User: The target is the YjbR protein: MADADDVRRLALALPDVVEIDSEGFDFRVGGKGFVWSYPERTPGTPRRIRTDIAVLYVGDEAEKQALLLGEPELFFTTSGYDGLPLVMLRLAQVDVARLEELVTDAWHMRVPDTLVGEPDGADPVSPGLSGAEQ

The starting antibody Fv, numbered sequentially along each chain, is: VH: EVQLVQSGAEVKKPGSSVKVSCKASGYTKKNETISWVRQAPGQGLEWMGVILFKGSLRNYAQKFQGRVTITADESTSTAYMELSSLRSEDTAVYYCARTNGGFGFTLLYWGQGTLVTVSS VL: NFMLTQPHSVSESPGKTVTISCTRSSGNIFGDWLQWYQQRPGSAPTTVIYELFERPSGVPDRFSGSIDSSSNSASLTISGLKTEDEADYYCQSIDIVEDSLVFGGGTKLTVL

The predicted pose of the binder on its target:
């Protein structure tokens, strides 16, 4: 089944993905997060970053509920994520082929319109001393 | 200890642009972010945007979209914020702030601030 | 999008305890990253609480964070108030869908 190294490999294989420094993993495209490690918090205790659970961007509430109801061994949520297009995924319960689909779909939903095609000027990344100046 | 040192105060005319620098000194992590926050006189803190030193990652608050450009120079550990088409209501102290390497946008370290005054 | 609402001002006597609230307009307060900043007059903000409950090194343990799910709010509590605690206090959270920061309006604490 999958783990955090699989998430890194699959996320970084997608175009224009950057990992943000964290205590676990955090992958972004166009400044938008699409998969990251779950920040577990139990009331009265410090948070704990879970690298065996991924927070995954999903398309809408209907898709979120379909995943939660259809595959409760893989997906769960908490009250803190009510109304957000996000679901938690238990990596040890998912095979790598399914993980690739989920990560790729999340990336596709988060990629900015300006990145979907060739950006104006055809440069994929501005190196503007960190890719910023176009 | 991490320090963020910003460029000096500026006086600008309406319609012009300003570019504020923020140099990180001390330890810096590979893929850290710098946020820009402003504070008008007697007012609260207002987030403007964020940049990752490496790559093209940036995000701007909707209010500033089209007027703000945030850039970074990884080789000098310096971030820049440029605000164009200045108005008198852009008079503020502009801060840069960075994360401690935890989740996302926790602003642990703050620059000293740069006063930008827009007046005719 | 959501807003964070703070009282405009609070005041209390030295040695006493004060609580500053930060109410989130939509979405659950607990499932988010929330920070508290102190800003003394003429100074840049400094962090006194991050991630709801955590204190950075060097912040006294008389500063604490809490939440109240029923009112969808976070609170900063300062016990044993000292005159140097007189400052403006801001809460800040993250809109994780828009990857943007949201600040509360700020609270002026007066120590009488």
């Amino acid at each position: 089944m999958a783990d955090a190294d699989d998430v890194r490999r699959l996320a970084l294989a997608l175009p224009d993905v950057v990992e943000i420094d964290s205590e676990g993993f955090d992958f972004r495209v166009g400044g938008k997060g699409f998969v990251w490690s779950y920040p577990e918090r139990t009331p009265g205790t410090p948070r704990r970053i879970r690298t065996d659970i991924a927070v995954l961007y999903v398309g809408d509430e209907a898709e979120k509920q379909a995943l939660l109801l259809g595959e409760p061994e893989l997906f769960f949520t908490t009250s803190g994520y009510d109304g957000l297009p996000l679901v938690m995924l238990r990596l040890a319960q998912v095979d790598v082929a399914r993980l690739e689909e989920l990560v790729t779909d999340a990336w596709h939903m988060r990629v900015p319109d300006t990145l979907v095609g060739e950006p104006d000027g055809a440069d994929p990344v501005s190196p503007g001393l960190s890719g910023a100046e176009q | 200890e991490v320090q963020l040192v910003q460029s000096g105060a500026e006086v600008k005319k309406p319609g012009s642009s300003v570019k504020v620098s923020c140099k990180a000194s001390g330890y810096t992590k590979k893929n850290e972010t710098i946020s820009w926050v402003r504070q008008a006189p007697g007012q609260g803190l207002e987030w403007m945007g964020v940049i990752l030193f490496k790559g093209s990652l940036r995000n701007y608050a909707q209010k500033f979209q089209g007027r703000v450009t945030i850039t970074a120079d990884e080789s000098t550990s310096t971030a820049y914020m440029e605000l164009s088409s200045l108005r008198s209501e852009d008079t503020a102290v502009y801060y840069c702030a960075r994360t401690n390497g935890g989740f996302g946008f926790t602003l642990l370290y703050w620059g000293q601030g740069t006063l930008v005054t827009v007046s005719s | 999008n959501f807003m964070l609402t703070q009282p405009h001002s609070v005041s209390e006597s030295p040695g006493k305890t004060v609580t500053i609230s930060c109410t989130r307009s939509s979405g659950n307060i607990f499932g988010d990253w929330l920070q508290w900043y102190q800003q003394r007059p003429g100074s840049a903000p400094t962090t006194v609480i991050y991630e709801l409950f955590e204190r950075p090194s060097g912040v006294p343990d008389r500063f604490s964070g809490s939440i109240d799910s029923s009112s969808n709010s976070a609170s900063l509590t300062i016990s044993g108030l000292k005159t140097e605690d007189e400052a403006d206090y801001y809460c800040q959270s993250i809109d994780i869908v828009e990857d943007s920061l949201v600040f509360g309006g700020g609270t002026k604490l007066t120590v009488l």

Expert: Every structure and binding outcome here is a prediction from a modeled interface, not a measurement.

User: What does VL Ile96Tyr do?

Expert: It ranks lower, so the starting design remains the parent sequence. VL Ile96 rests against target Leu84 and Leu86, whereas the tyrosine variant cannot be placed reliably. A bulky, polar-tipped ring may fit this aliphatic patch poorly.

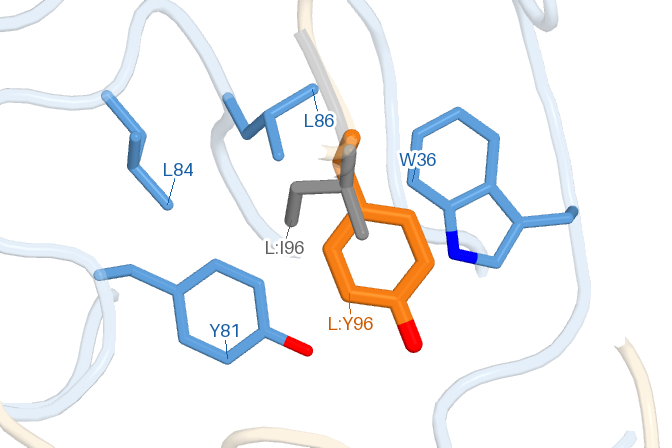
VL Ile96Tyr is shown with the old side chain gray, the new one orange, and target Trp36, Tyr81, Leu84 and Leu86 blue. Dashes in these pictures mark polar contacts in a single prediction; some don't hold up in repeat predictions, and the text doesn't count them.

User: How about VH Phe105Tyr?

Expert: The rank is about the same, and the substitution is not kept. Packing against target Arg28 becomes a hydrogen bond, but the pose shifts and VH Leu52 leaves target Val18, perhaps canceling any gain.

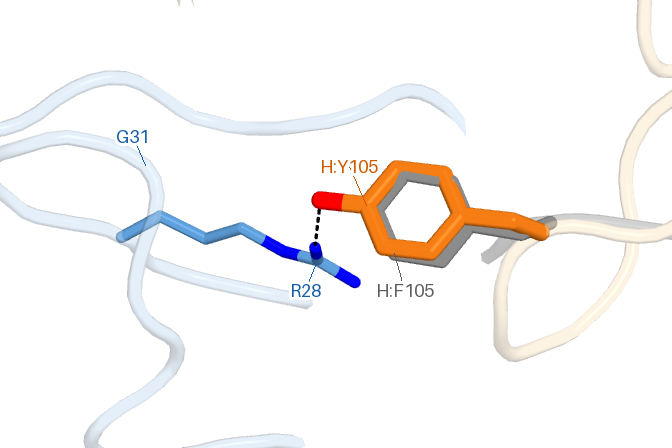
VH Phe105Tyr appears with target Arg28 and Gly31.

User: What happens with VH Leu52Tyr and VL Glu54Leu together?

Expert: The pair ranks higher and enters the parent sequence. VH Leu52 touches target Val18 and Ile20; tyrosine keeps the Ile20 contact and hydrogen-bonds to target Arg28. VL Glu54 only grazes target Arg41 and Arg47, while leucine settles against target Thr45 and Pro46, whose nonpolar surfaces plausibly suit it. The pose shifts, moving a backbone hydrogen bond with target Arg41 from VL Glu51 to VL Asp32 and dropping VH contacts with target Glu19 and Gly31. This trial cannot divide the credit between the substitutions.

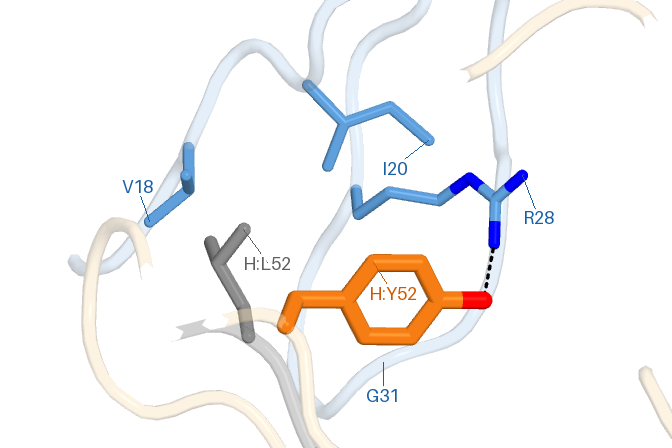
VH Leu52Tyr is drawn with target Val18, Ile20 and Arg28.

User: And VH Lys54Tyr with VL Ile96Tyr?

Expert: This ranks far lower, and both are dropped. In the parent sequence, VH Lys54 brushes target Glu19 and VL Ile96 meets the target leucines, but the variant has no dependable pose. The result echoes the earlier VL Ile96Tyr trial, though the VH substitution's share is unknown.

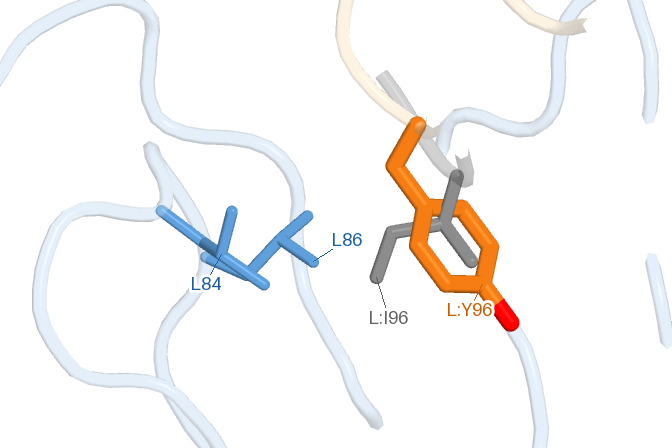
VL Ile96Tyr is overlaid on the earlier design's pose beside target Leu84 and Leu86.

User: What about VL Tyr50Asn with VL Asp99Glu?

Expert: They rank about level with the parent sequence, which stays. Neither residue at VL 50 steadily contacts the target. At VL 99, the longer glutamate keeps the salt bridge to target Arg28, adds one to Arg110, and reaches target Lys32 and the Gly33 backbone. These added contacts leave the unchanged rank unexplained.

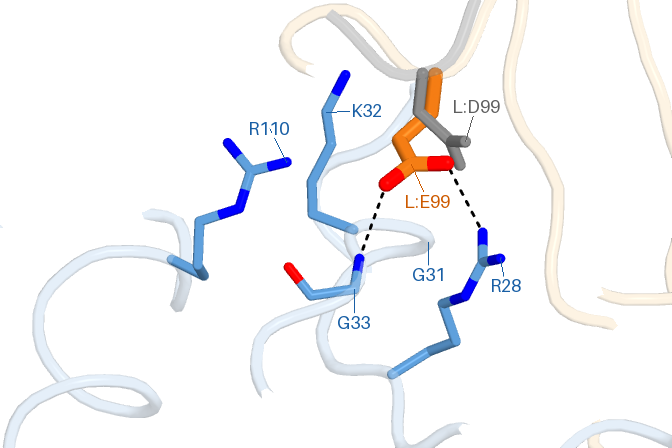
VL Asp99Glu is shown with target Arg28, Lys32, Gly33 and Arg110.

User: How do VL Asp32Lys and VL Trp33Phe fare?

Expert: Together they rank far lower and are discarded. VL 32 trades its backbone hydrogen bond with target Arg41 for a bond to the target Gly80 backbone. VL Trp33 lies against target Pro39 and Arg47, while phenylalanine retains only Arg47. The smaller ring, a positive charge near the target's arginines, or both could be responsible.

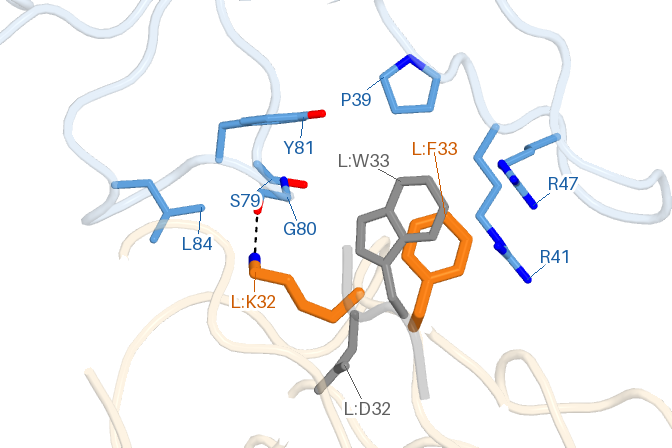
VL Trp33Phe and Asp32Lys appear with target Pro39, Arg41, Arg47 and Gly80.

User: What does VL Asn28Ser change?

Expert: The rank hardly moves, so asparagine stays. It contacts target Ser79 and Gly80 and hydrogen-bonds to the Ser79 backbone. The shorter serine scarcely reaches either, suggesting these contacts contribute little.

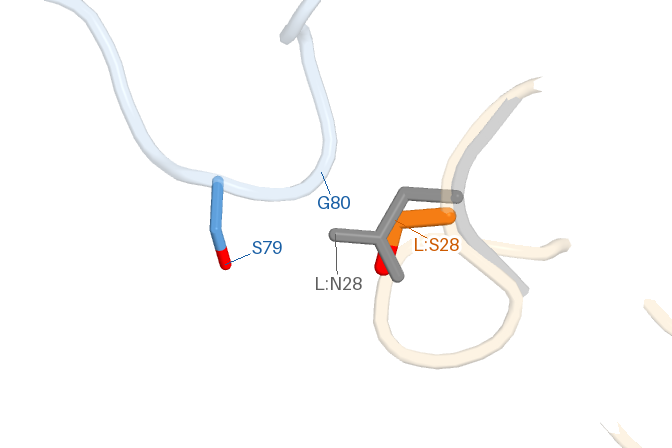
VL Asn28Ser is drawn beside target Ser79 and Gly80.

User: And VH Tyr52Met?

Expert: Methionine ranks lower, and tyrosine is retained. In a shifted pose, contact with target Val18 replaces the Ile20 packing and Arg28 hydrogen bond. Since leucine also belongs to a lower-ranked design, this position may prefer a ring with a hydroxyl to a simple hydrophobic chain.

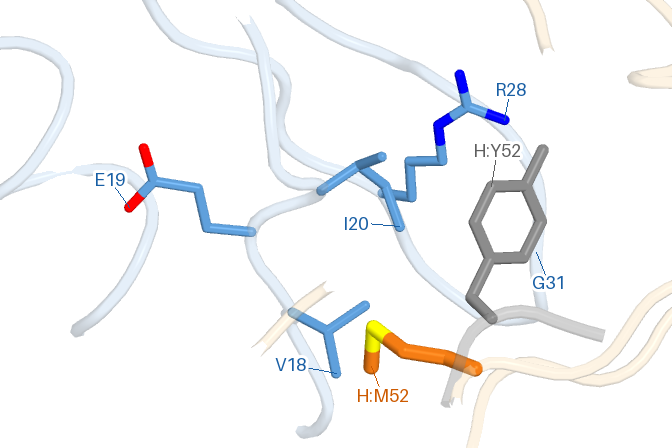
VH Tyr52Met is shown with target Val18, Ile20 and Arg28.

User: How does VL Leu52Arg do?

Expert: It ranks lower and is not adopted. Leucine only skims target Arg41, whereas arginine puts a like charge close by, and VL Phe30 and Asp32 lose their contacts with that residue. Repulsion is a likely cause.

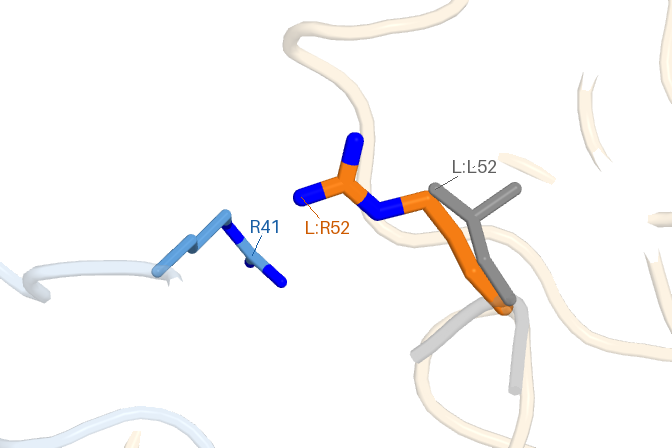
VL Leu52Arg appears beside target Arg41.

User: What about VH Phe103Tyr with VL Val97Asp?

Expert: The variant ranks far lower, leaving the parent sequence unchanged. Beforehand, VH Phe103 contacts target Ile49, while VL Val97 meets target Pro85 and hydrogen-bonds through its backbone to target Arg110. Afterward, no trustworthy pose emerges. Burying a charge against proline may be costly, but neither substitution is tested alone.

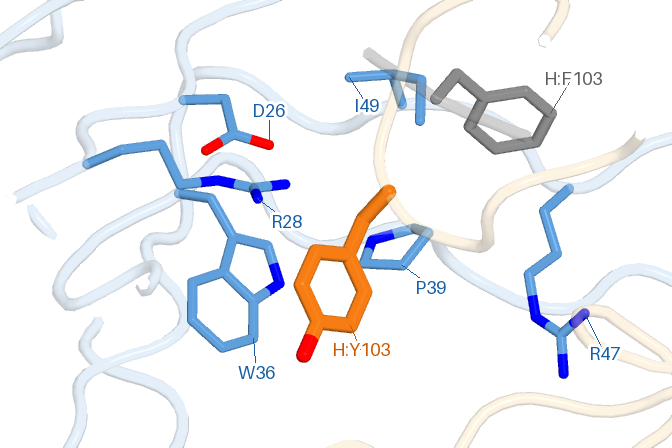
VH Phe103Tyr is overlaid on the earlier design's pose with target Trp36, Pro39 and Ile49.

User: And VH Phe103Gly with VL Asn28Ser?

Expert: This ranks about the same, and neither is kept. Glycine gives up target Ile49 and merely grazes target Asp21. Serine still touches target Gly80 but loses Ser79. The ring at VH 103 therefore seems dispensable.

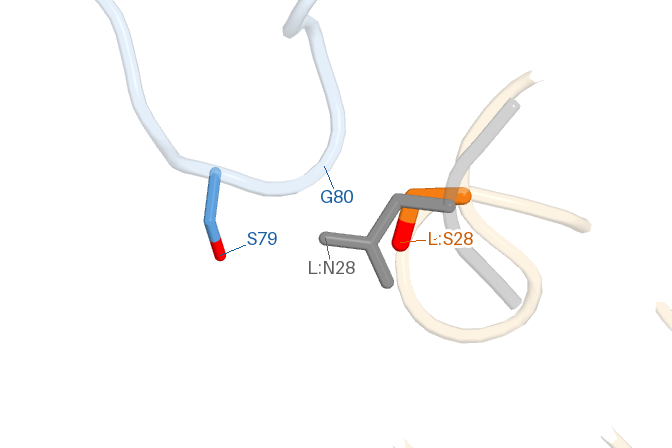
VL Asn28Ser is shown with target Ser79 and Gly80.

User: What does VL Asp32Glu do?

Expert: The rank holds steady, and aspartate remains. Both residues hydrogen-bond to target Arg41 through their backbone and carry the same charge, so the extra length probably matters little.

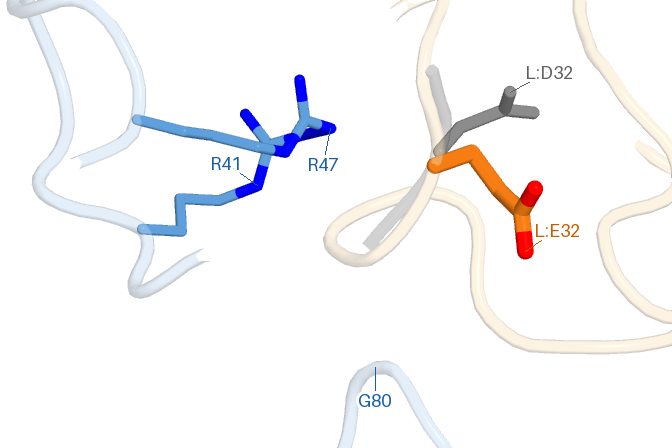
VL Asp32Glu is drawn with target Arg41, Arg47 and Gly80.

User: How about VH Gly55Phe with VL Trp33Ser?

Expert: The pair ranks lower and is set aside. VH Phe55 rests on target Val18, which glycine hardly reaches. VL Ser33, however, loses tryptophan's packing against target Pro39 and Arg47 and only brushes Arg41. That loss may outweigh the gain, although the effects are not separated.

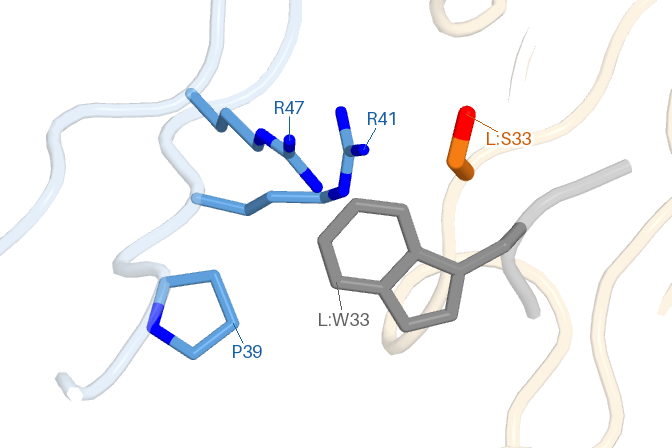
VL Trp33Ser appears with target Pro39, Arg41 and Arg47.

User: What happens with VL Gly31Arg?

Expert: Arginine ranks lower, so glycine stays. A faint contact with target Gly80 gives way to a hydrogen bond with target Ser79. Meanwhile, VL Asn28 and Asp32 lose their bonds to target Ser79 and Arg41, and VL Leu54 leaves target Thr45. Added bulk or positive charge may unsettle the loop.

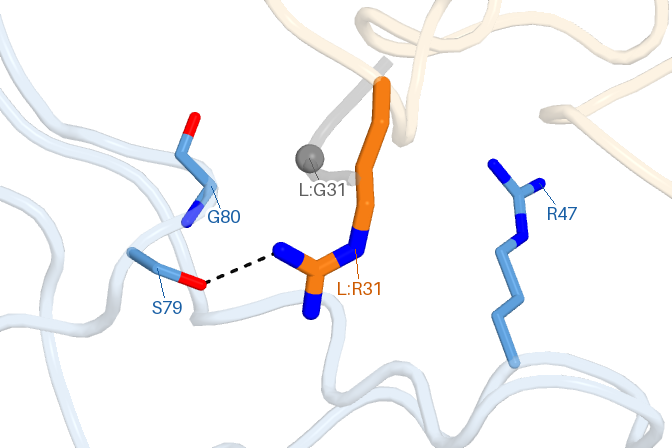
VL Gly31Arg is shown with target Arg47, Ser79 and Gly80.

User: And VL Val97Ile?

Expert: It ranks higher and joins the parent sequence. Isoleucine preserves valine's contact with target Pro85 and its backbone bond to target Arg110, while also reaching target Tyr57 and Leu86. Its extra carbon plausibly fills out this hydrophobic patch. Elsewhere, VH Leu57 regains target Gly31.

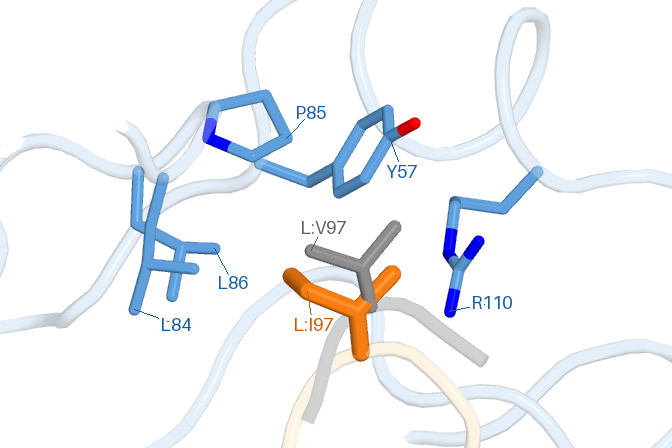
VL Val97Ile is drawn with target Tyr57, Pro85, Leu86 and Arg110.

User: Which design is best overall?

Expert: The one carrying VH Leu52Tyr, VL Glu54Leu and VL Val97Ile, which ranks far higher than the start and has a confidently predicted interface: VH: EVQLVQSGAEVKKPGSSVKVSCKASGYTKKNETISWVRQAPGQGLEWMGVIYFKGSLRNYAQKFQGRVTITADESTSTAYMELSSLRSEDTAVYYCARTNGGFGFTLLYWGQGTLVTVSS VL: NFMLTQPHSVSESPGKTVTISCTRSSGNIFGDWLQWYQQRPGSAPTTVIYELFLRPSGVPDRFSGSIDSSSNSASLTISGLKTEDEADYYCQSIDIIEDSLVFGGGTKLTVL

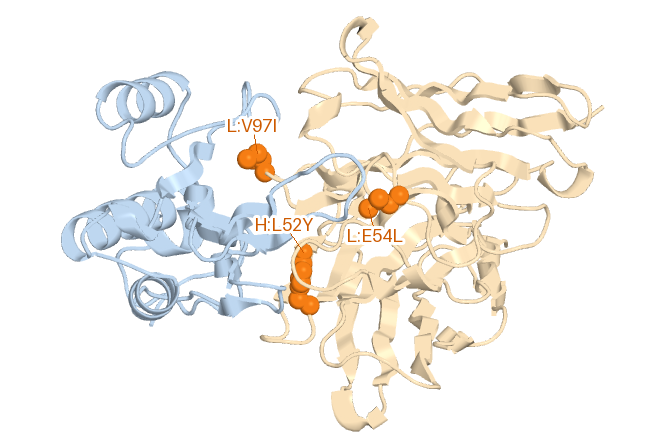
The final complex shows the target pale blue, the binder pale orange, and the substituted side chains as orange spheres.

User: What does this target want from a binder?

Expert: The predictions favor aliphatic side chains on its nonpolar patches: isoleucines at VL 96 and 97 against target Tyr57, Leu84, Pro85 and Leu86, and possibly leucine at VL 54 along target Gly44 to Pro46. They favor tyrosine at VH 52 against target Ile20, although its Arg28 hydrogen bond is absent from the final model, and probably tryptophan at VL 33 against target Pro39, Arg41 and Arg47. Acidic VL Glu51, Glu98 and Asp99 complement target Arg47, Lys32 and Arg28, respectively.

They disfavor tyrosine at VL 96 and added positive charge around VL 31, 32 and 52. Paired trials also caution against shrinking VL Trp33 or putting an acid at VL 97. VL 28 and VH 103 tolerate smaller residues, and extra polar contacts alone do not ensure stronger predicted binding.